Designing a Minibinder for a DUF6998 Protein

The starting design is a 72-residue minibinder that lays its second helix across a largely helical face of its target, a DUF6998 domain-containing protein from Micrococcaceae. The target sequence may represent just one domain.

Target: MGFVNQHNLSNLSDGDLVRLEARLRSEFQHRGLTRTSSDLMGEIAEYAAHRVYGGQLLSPGNPSADIQDSDGHRIQVKSRTLDPTVKRHFSFGSWDFDVAVCLRFDRATNKLQWARKYELDELKGLWSKHPRGYRLTTGRAKQHGRDVTAKFEAVLAQMDSTTSPHLTPSPVLA

Starting design: SKSPMSYEELLQLAKQVAKELRSGMSKKSDKEIKKMIIKHFLKMVFEVLKKEGQIDVSKEEEKEIIKEALSS

Folding the sequences together gives this model.
Amino acid sequence: MGFVNQHNLSNLSDGDLVRLEARLRSEFQHRGLTRTSSDLMGEIAEYAAHRVYGGQLLSPGNPSADIQDSDGHRIQVKSRTLDPTVKRHFSFGSWDFDVAVCLRFDRATNKLQWARKYELDELKGLWSKHPRGYRLTTGRAKQHGRDVTAKFEAVLAQMDSTTSPHLTPSPVLA
Amino acid sequence: SKSPMSYEELLQLAKQVAKELRSGMSKKSDKEIKKMIIKHFLKMVFEVLKKEGQIDVSKEEEKEIIKEALSS
Repeated sequence: MGFVNQHNLSNLSDGDLVRLEARLRSEFQHRGLTRTSSDLMGEIAEYAAHRVYGGQLLSPGNPSADIQDSDGHRIQVKSRTLDPTVKRHFSFGSWDFDVAVCLRFDRATNKLQWARKYELDELKGLWSKHPRGYRLTTGRAKQHGRDVTAKFEAVLAQMDSTTSPHLTPSPVLA
Repeated sequence: SKSPMSYEELLQLAKQVAKELRSGMSKKSDKEIKKMIIKHFLKMVFEVLKKEGQIDVSKEEEKEIIKEALSS
């Protein structure tokens, strides 16, 4: 038992596993084994937004919104997972929502860097048109809207509490 | 040269990886978070295997294998 000490996943929180995914992705990309970006943090962002705002998650194929909150407001969730200095865009394919939330995650760690909330009318003054819809630069996104980073950090921190004091041993990395 | 894994062999590998990940995850973990994590680890494994020439399945087949492994 103890002479071949395999890593134990049960010692890792869900948050630790999310951070591990970032490290493995970076290592595999460095070795030339993977080229595709992960959309893990996009799914995590929608989950977190549902925990922050309540209501219902809408179908993944819904063109207008990802969440309808408990007041009936339709919320579009956009995320990017990027290196700290990289400038990109949040892309919007429709106007059929009431509120957007944009989140930026650090590519190396999958940790939240910031989250901002916008009313649709505010976005119409900020985004630029392109052939497939509208774009809001990550720089402009950070400078506008309401800062909701702390709300999202609180929800995401719950993933770190899944490793209760009653841990079960099991392998953690081979 | 070696033959790529068959669809059924890849499915059994995916089920085993999912089983190992679940056995290591906390009982307090949210079920949807568990699914997201397992799904994305499987996607990463499949991307590596495709790059190494070890599998030759379509994206549709990958999705079906992952879906089945997540439901087991």

Along that helix, binder I33, M36, I37, F41, M44 and V48 meet a strip rich in nonpolar target residues, while binder K39, H40, K43 and E47 make polar contacts. The end of the first helix and the following loop also reach the target.

Every structure and binding outcome here comes from computational prediction, not measurement. Each design is built from, and compared with, the best one so far, called the baseline.

1. Problem: What does G24→I do at the end of the binder's first helix? Solution: It is computed to be favorable and becomes the baseline. Glycine's backbone hydrogen bond with target S10 gives way to an isoleucine resting against target L9, and binder E47 loses contacts with target T36. The new nonpolar pairing probably outweighs those losses.

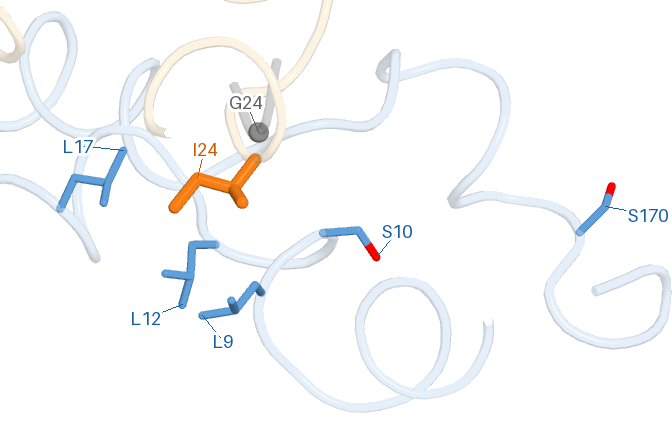
G24→I near target L9 and S10, with the old side chain gray, the new one orange and target residues blue. The close-ups each come from a single predicted structure, whose polar contacts are dashed; some don't hold up in repeat predictions, and the text doesn't count them.

2. Problem: How do I33→V and E52→M fare together in the second helix? Solution: The calculation disfavors the pair. The shorter valine keeps target D14 and Y47 but no longer reaches M159, and the methionine only grazes target L33. Binder S26 and K51 gain contacts with target T163 and G32, respectively. Looser packing may be responsible, though neither mutation can be singled out.

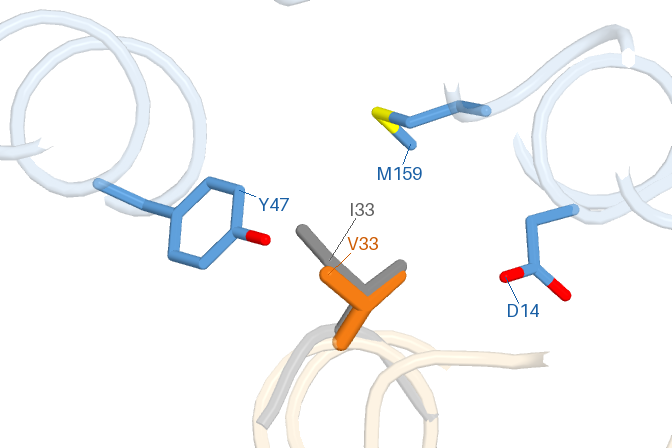
I33→V beside target D14, Y47 and M159.

3. Problem: What follows from a charge reversal, E47→K, in the second helix? Solution: It is computed to be strongly unfavorable. The baseline's glutamate forms a salt bridge with target R25, lies against T34 and R35, and hydrogen bonds to the R35 backbone. With lysine, the model cannot place the binder reliably, plausibly because a positive charge now faces arginines.

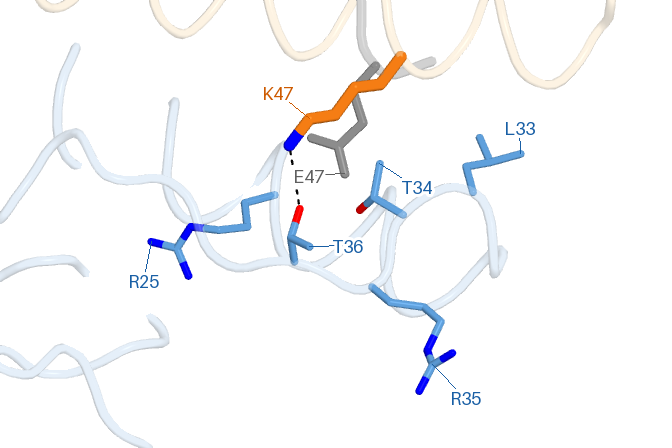
E47→K near target R25, T34 and R35.

4. Problem: How does D30→L play out in the binder's loop? Solution: The calculation heavily disfavors it. Aspartate sits against target Y47 and hydrogen bonds to it, a bond that leucine's side chain cannot make. No dependable binding arrangement emerges, suggesting that this polar contact helps anchor the loop.

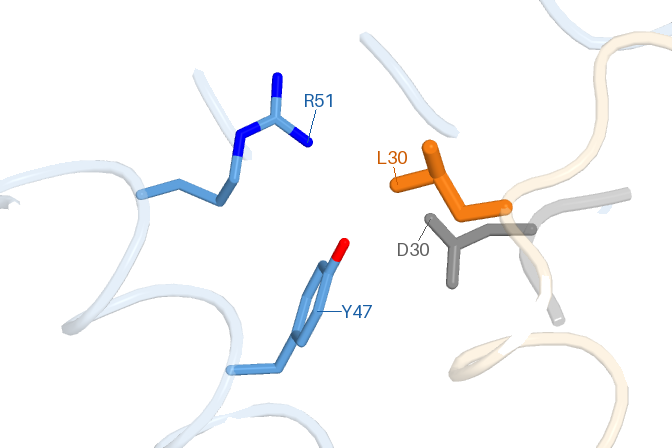
D30→L near target Y47 and R51.

5. Problem: What about K39→R, midway along the second helix? Solution: This design is computed to be highly unfavorable. Lysine forms a salt bridge with target E43, whereas the arginine design has no trustworthy placement. The charge is conserved, so arginine's broader tip may fit poorly, but the contacts do not establish that.

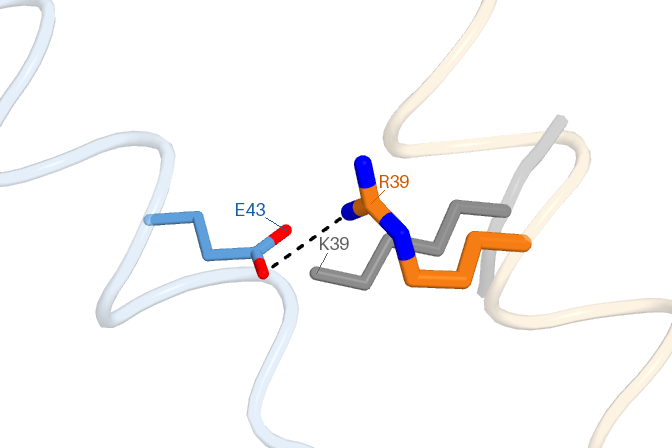
K39→R beside target E43.

6. Problem: What happens with the isomer swap I33→L? Solution: It is sharply disfavored by the calculation, and the binder's position becomes uncertain. Isoleucine nestles among target D14, Y47 and M159. Leucine has the same volume but branches farther from the backbone, so shape seems to matter here.

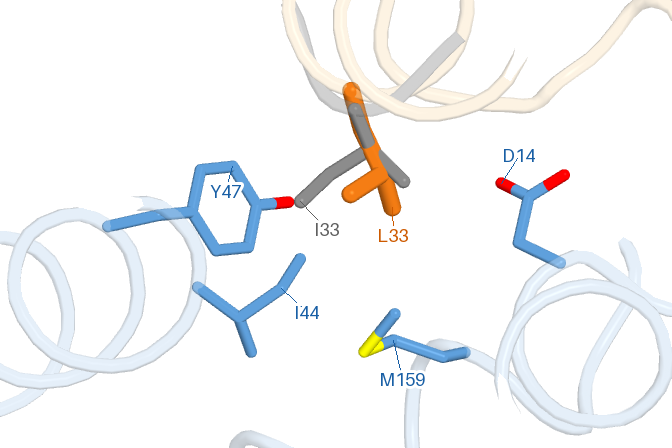
I33→L among target D14, Y47 and M159.

7. Problem: How does the nonpolar substitution E47→L compare? Solution: The computed result is very unfavorable, with no reliable model of the complex. Leucine can reproduce neither the salt bridge to target R25 nor the hydrogen bond to the R35 backbone. Since it carries no charge, repulsion alone is unlikely to explain this position's sensitivity.

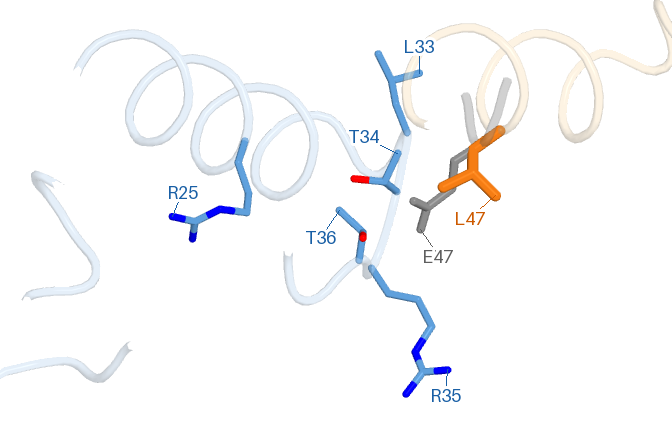
E47→L near target R25, T34 and R35.

8. Problem: What is the effect of M44→V in the second helix? Solution: The calculation disfavors it by a wide margin. Methionine stretches across target E21, L24, R25 and F28, and with valine the docking is unresolved. Valine may be too short for this patch, and branching next to the backbone suits helices poorly.

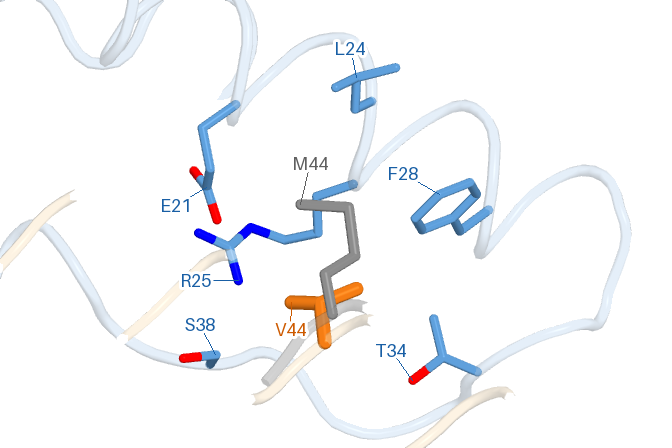
M44→V facing target E21, L24, R25 and F28.

9. Problem: What comes of combining K28→H in the loop with K51→Q in the second helix? Solution: Together they are computed to be unfavorable. Histidine settles against target T162, T163 and S164, which lysine only brushes, and glutamine retains the contact with target L33. Binder D30 gains a backbone hydrogen bond to target D14 but stops leaning on Y47, while binder E47 regains its bond to the target T36 backbone. These mixed shifts do not reveal which mutation costs more.

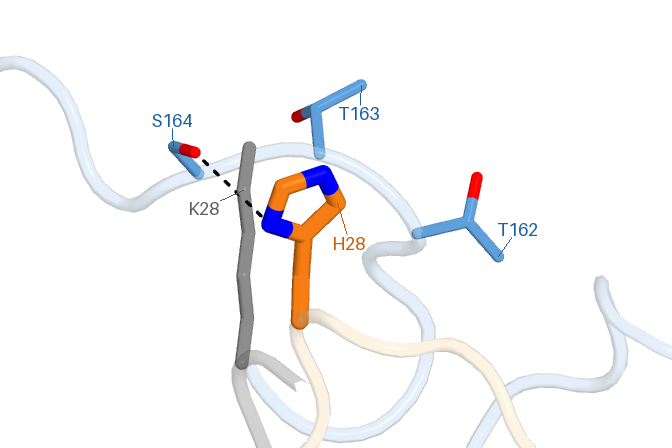
K28→H alongside target T162, T163 and S164.

10. Problem: How does the second helix respond to H40→K? Solution: The mutation is strongly disfavored by the calculation. Histidine hydrogen bonds to target D39 and E43 and also touches L40. Lysine looks like a natural partner for those acids, yet no convincing complex is predicted. Its long side chain may be hard to accommodate.

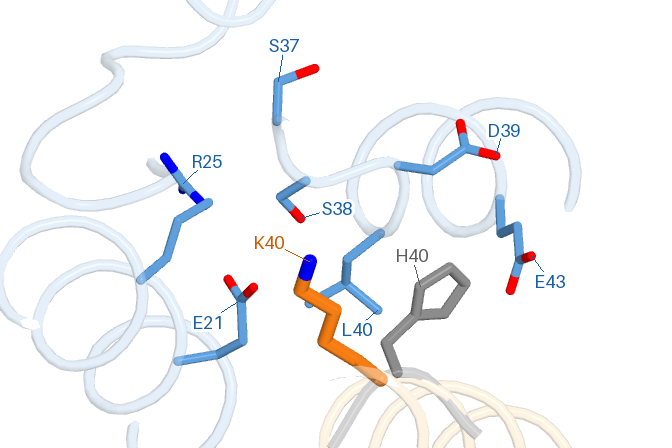
H40→K near target D39, L40 and E43.

11. Problem: Where does E52→R leave the design? Solution: It is computed to be deeply unfavorable, leaving the binding geometry in doubt. Glutamate rests against target L33, presumably through its carbon chain. A bulky, positively charged arginine may suit that nonpolar neighbor poorly, though this contact hardly explains so large a drop.

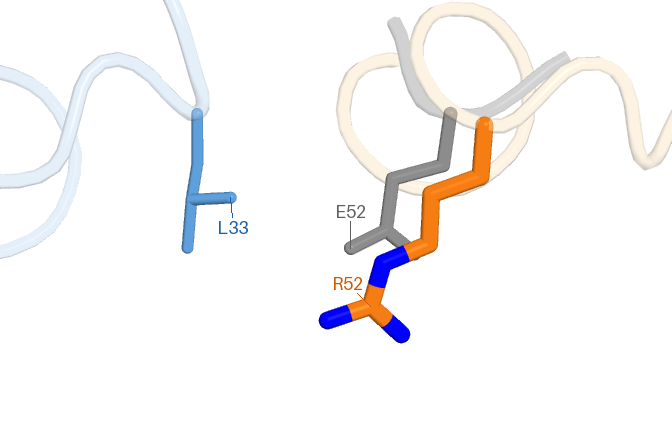
E52→R beside target L33.

12. Problem: And a smaller residue there, E52→A? Solution: The calculation disfavors it, though less severely than arginine. Alanine keeps no lasting contact with the target, while binder E47 recovers its hydrogen bond to the target T36 backbone. The position appears to need enough length to reach target L33.

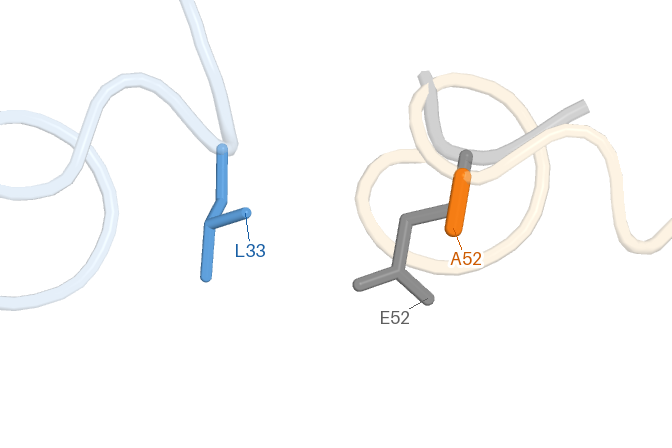
E52→A near target L33.

13. Problem: What do I33→Q and V48→I do as a pair? Solution: Their computed effect is severely unfavorable, and the model finds no credible placement. Glutamine brings a polar group to the site between target D14, Y47 and M159. Isoleucine adds bulk where valine meets target F28 and L33. Either mutation, or both, could be responsible.

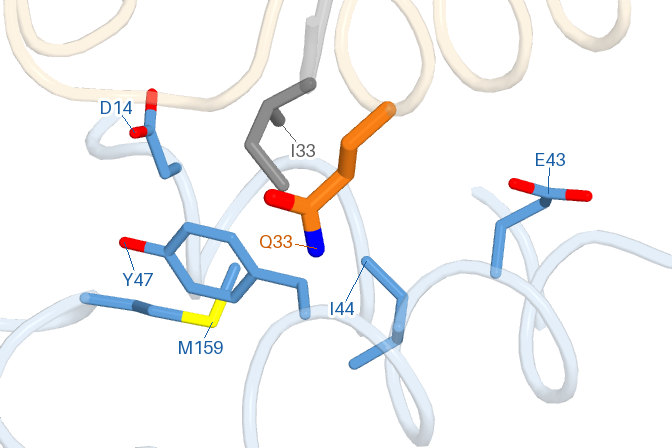
I33→Q among target D14, Y47 and M159.

14. Problem: How does an aromatic ring, M36→F, fare in the second helix? Solution: It is heavily disfavored by the calculation. Phenylalanine touches target E43, I44 and Y47 just as methionine does, so the contacts do not explain the result. Perhaps the rigid ring fits less comfortably than a flexible chain.

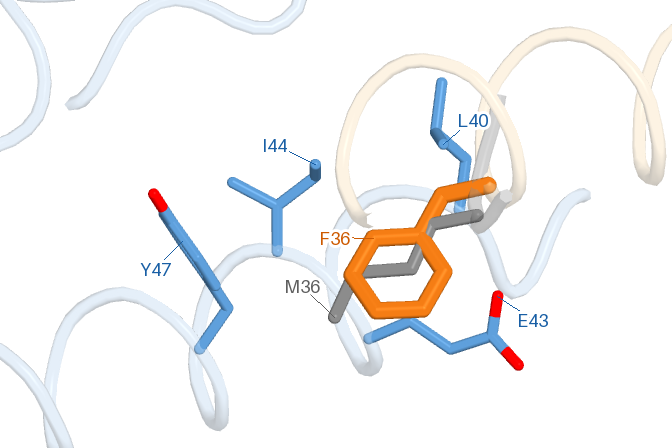
M36→F against target E43, I44 and Y47.

15. Problem: What does E47→I give? Solution: This one is computed to be strongly unfavorable, with the binder's placement unsettled. Like lysine and leucine, isoleucine lacks the carboxylate that engages target R25 and the R35 backbone. That shared loss is the simplest reading of all three results.

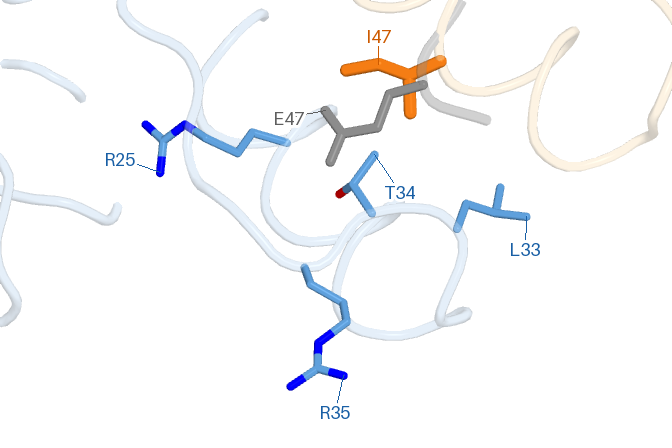
E47→I near target R25, T34 and R35.

16. Problem: What happens when H40→G removes a side chain altogether? Solution: The calculation favors it, and it joins G24→I in the baseline. The hydrogen bonds to target D39 and E43 vanish, glycine makes no persistent contact, and binder K51 now touches target G32. The contacts do not readily explain the gain. Relief of crowding would fit both this result and the lysine one.

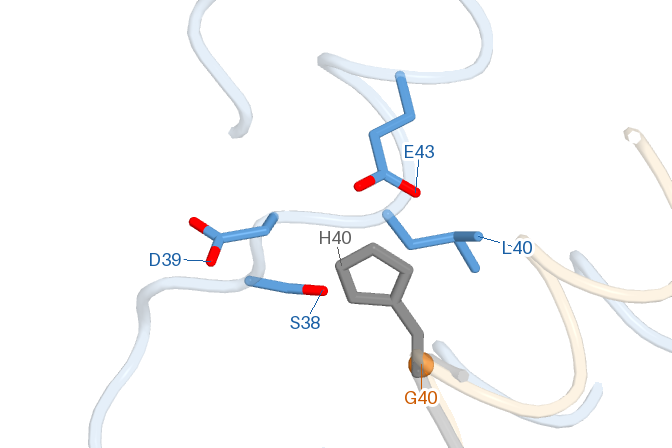
H40→G near target D39, L40 and E43.

17. Problem: How does F41→K affect the middle of the second helix? Solution: It is computed to be highly unfavorable. Phenylalanine lies among target L17, L20, E21 and L24, and the lysine design cannot be positioned with confidence. Burying a charge among leucines is probably costly, even with a glutamate nearby.

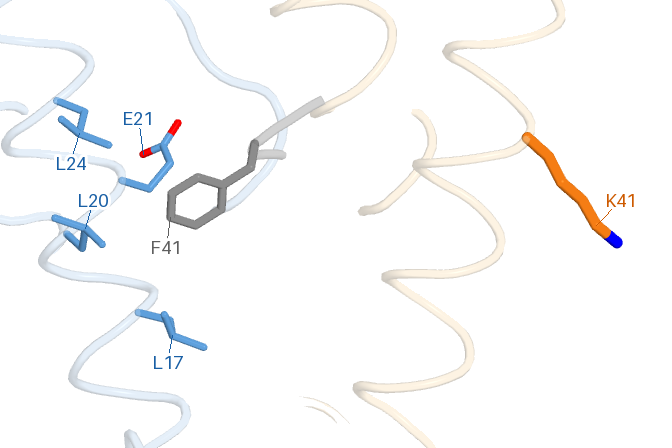
F41→K, laid onto the earlier design's pose, among target L17, L20, E21 and L24.

18. Problem: What is the combined effect of M44→L and E52→L? Solution: The pair is favored by the calculation, and both enter the baseline. Binder L44 keeps target L24, R25 and F28 while letting go of E21. Binder L52 meets target L33, as glutamate does, but with a wholly nonpolar side chain. Better nonpolar matching is a plausible reason, although the credit cannot be divided.

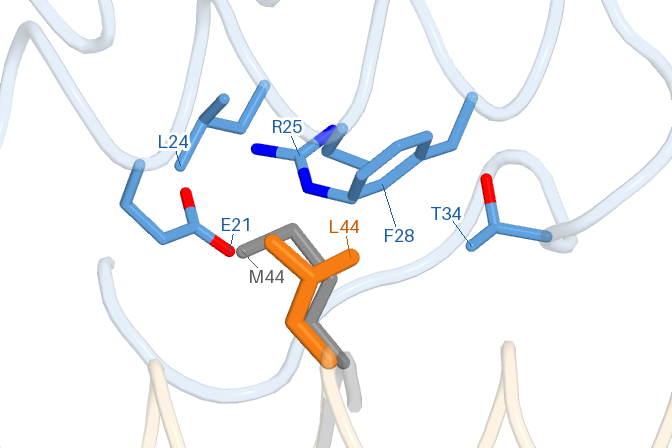
M44→L facing target L24, R25 and F28.

The best design overall carries G24→I, H40→G, M44→L and E52→L. It is computed to be far more favorable than the start, and its predicted interface is confident.

Final design: SKSPMSYEELLQLAKQVAKELRSIMSKKSDKEIKKMIIKGFLKLVFEVLKKLGQIDVSKEEEKEIIKEALSS

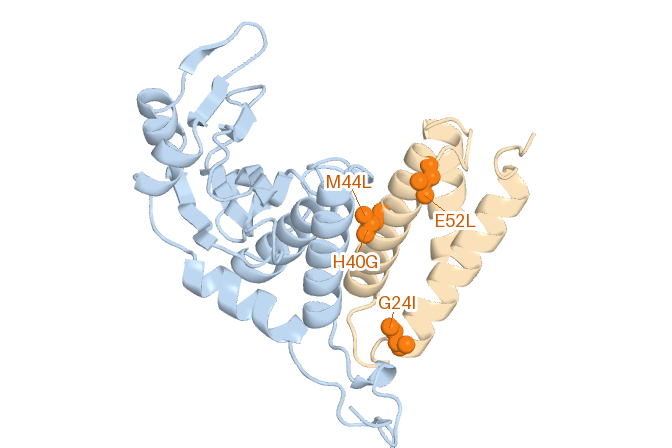
The final complex, with the target pale blue, the binder pale orange and side chains that differ from the start as orange spheres.

So what does this target want? The predictions favor a helix with well-fitted nonpolar side chains: isoleucine at binder position 33 against target Y47 and M159, methionine at 36 against target I44, and phenylalanine at 41 among the target's leucines. Isoleucine at 24 extends this surface to target L9, and leucines at 44 and 52 are favored together, reaching target F28 and L33, respectively.

The predictions also favor keeping specific polar partners: binder D30 for target Y47, binder K39 for target E43, and binder E47 for the target R35 backbone. At binder position 40, glycine is preferred to histidine or lysine.

The calculation advises against positive charges at binder positions 41, 47 and 52, nonpolar replacements at 30 and 47, valine at 44, alanine at 52 and phenylalanine at 36. Even conservative swaps such as I33→L and K39→R are predicted to weaken binding greatly, so this target appears to ask for the appropriate shape as well as the appropriate chemistry.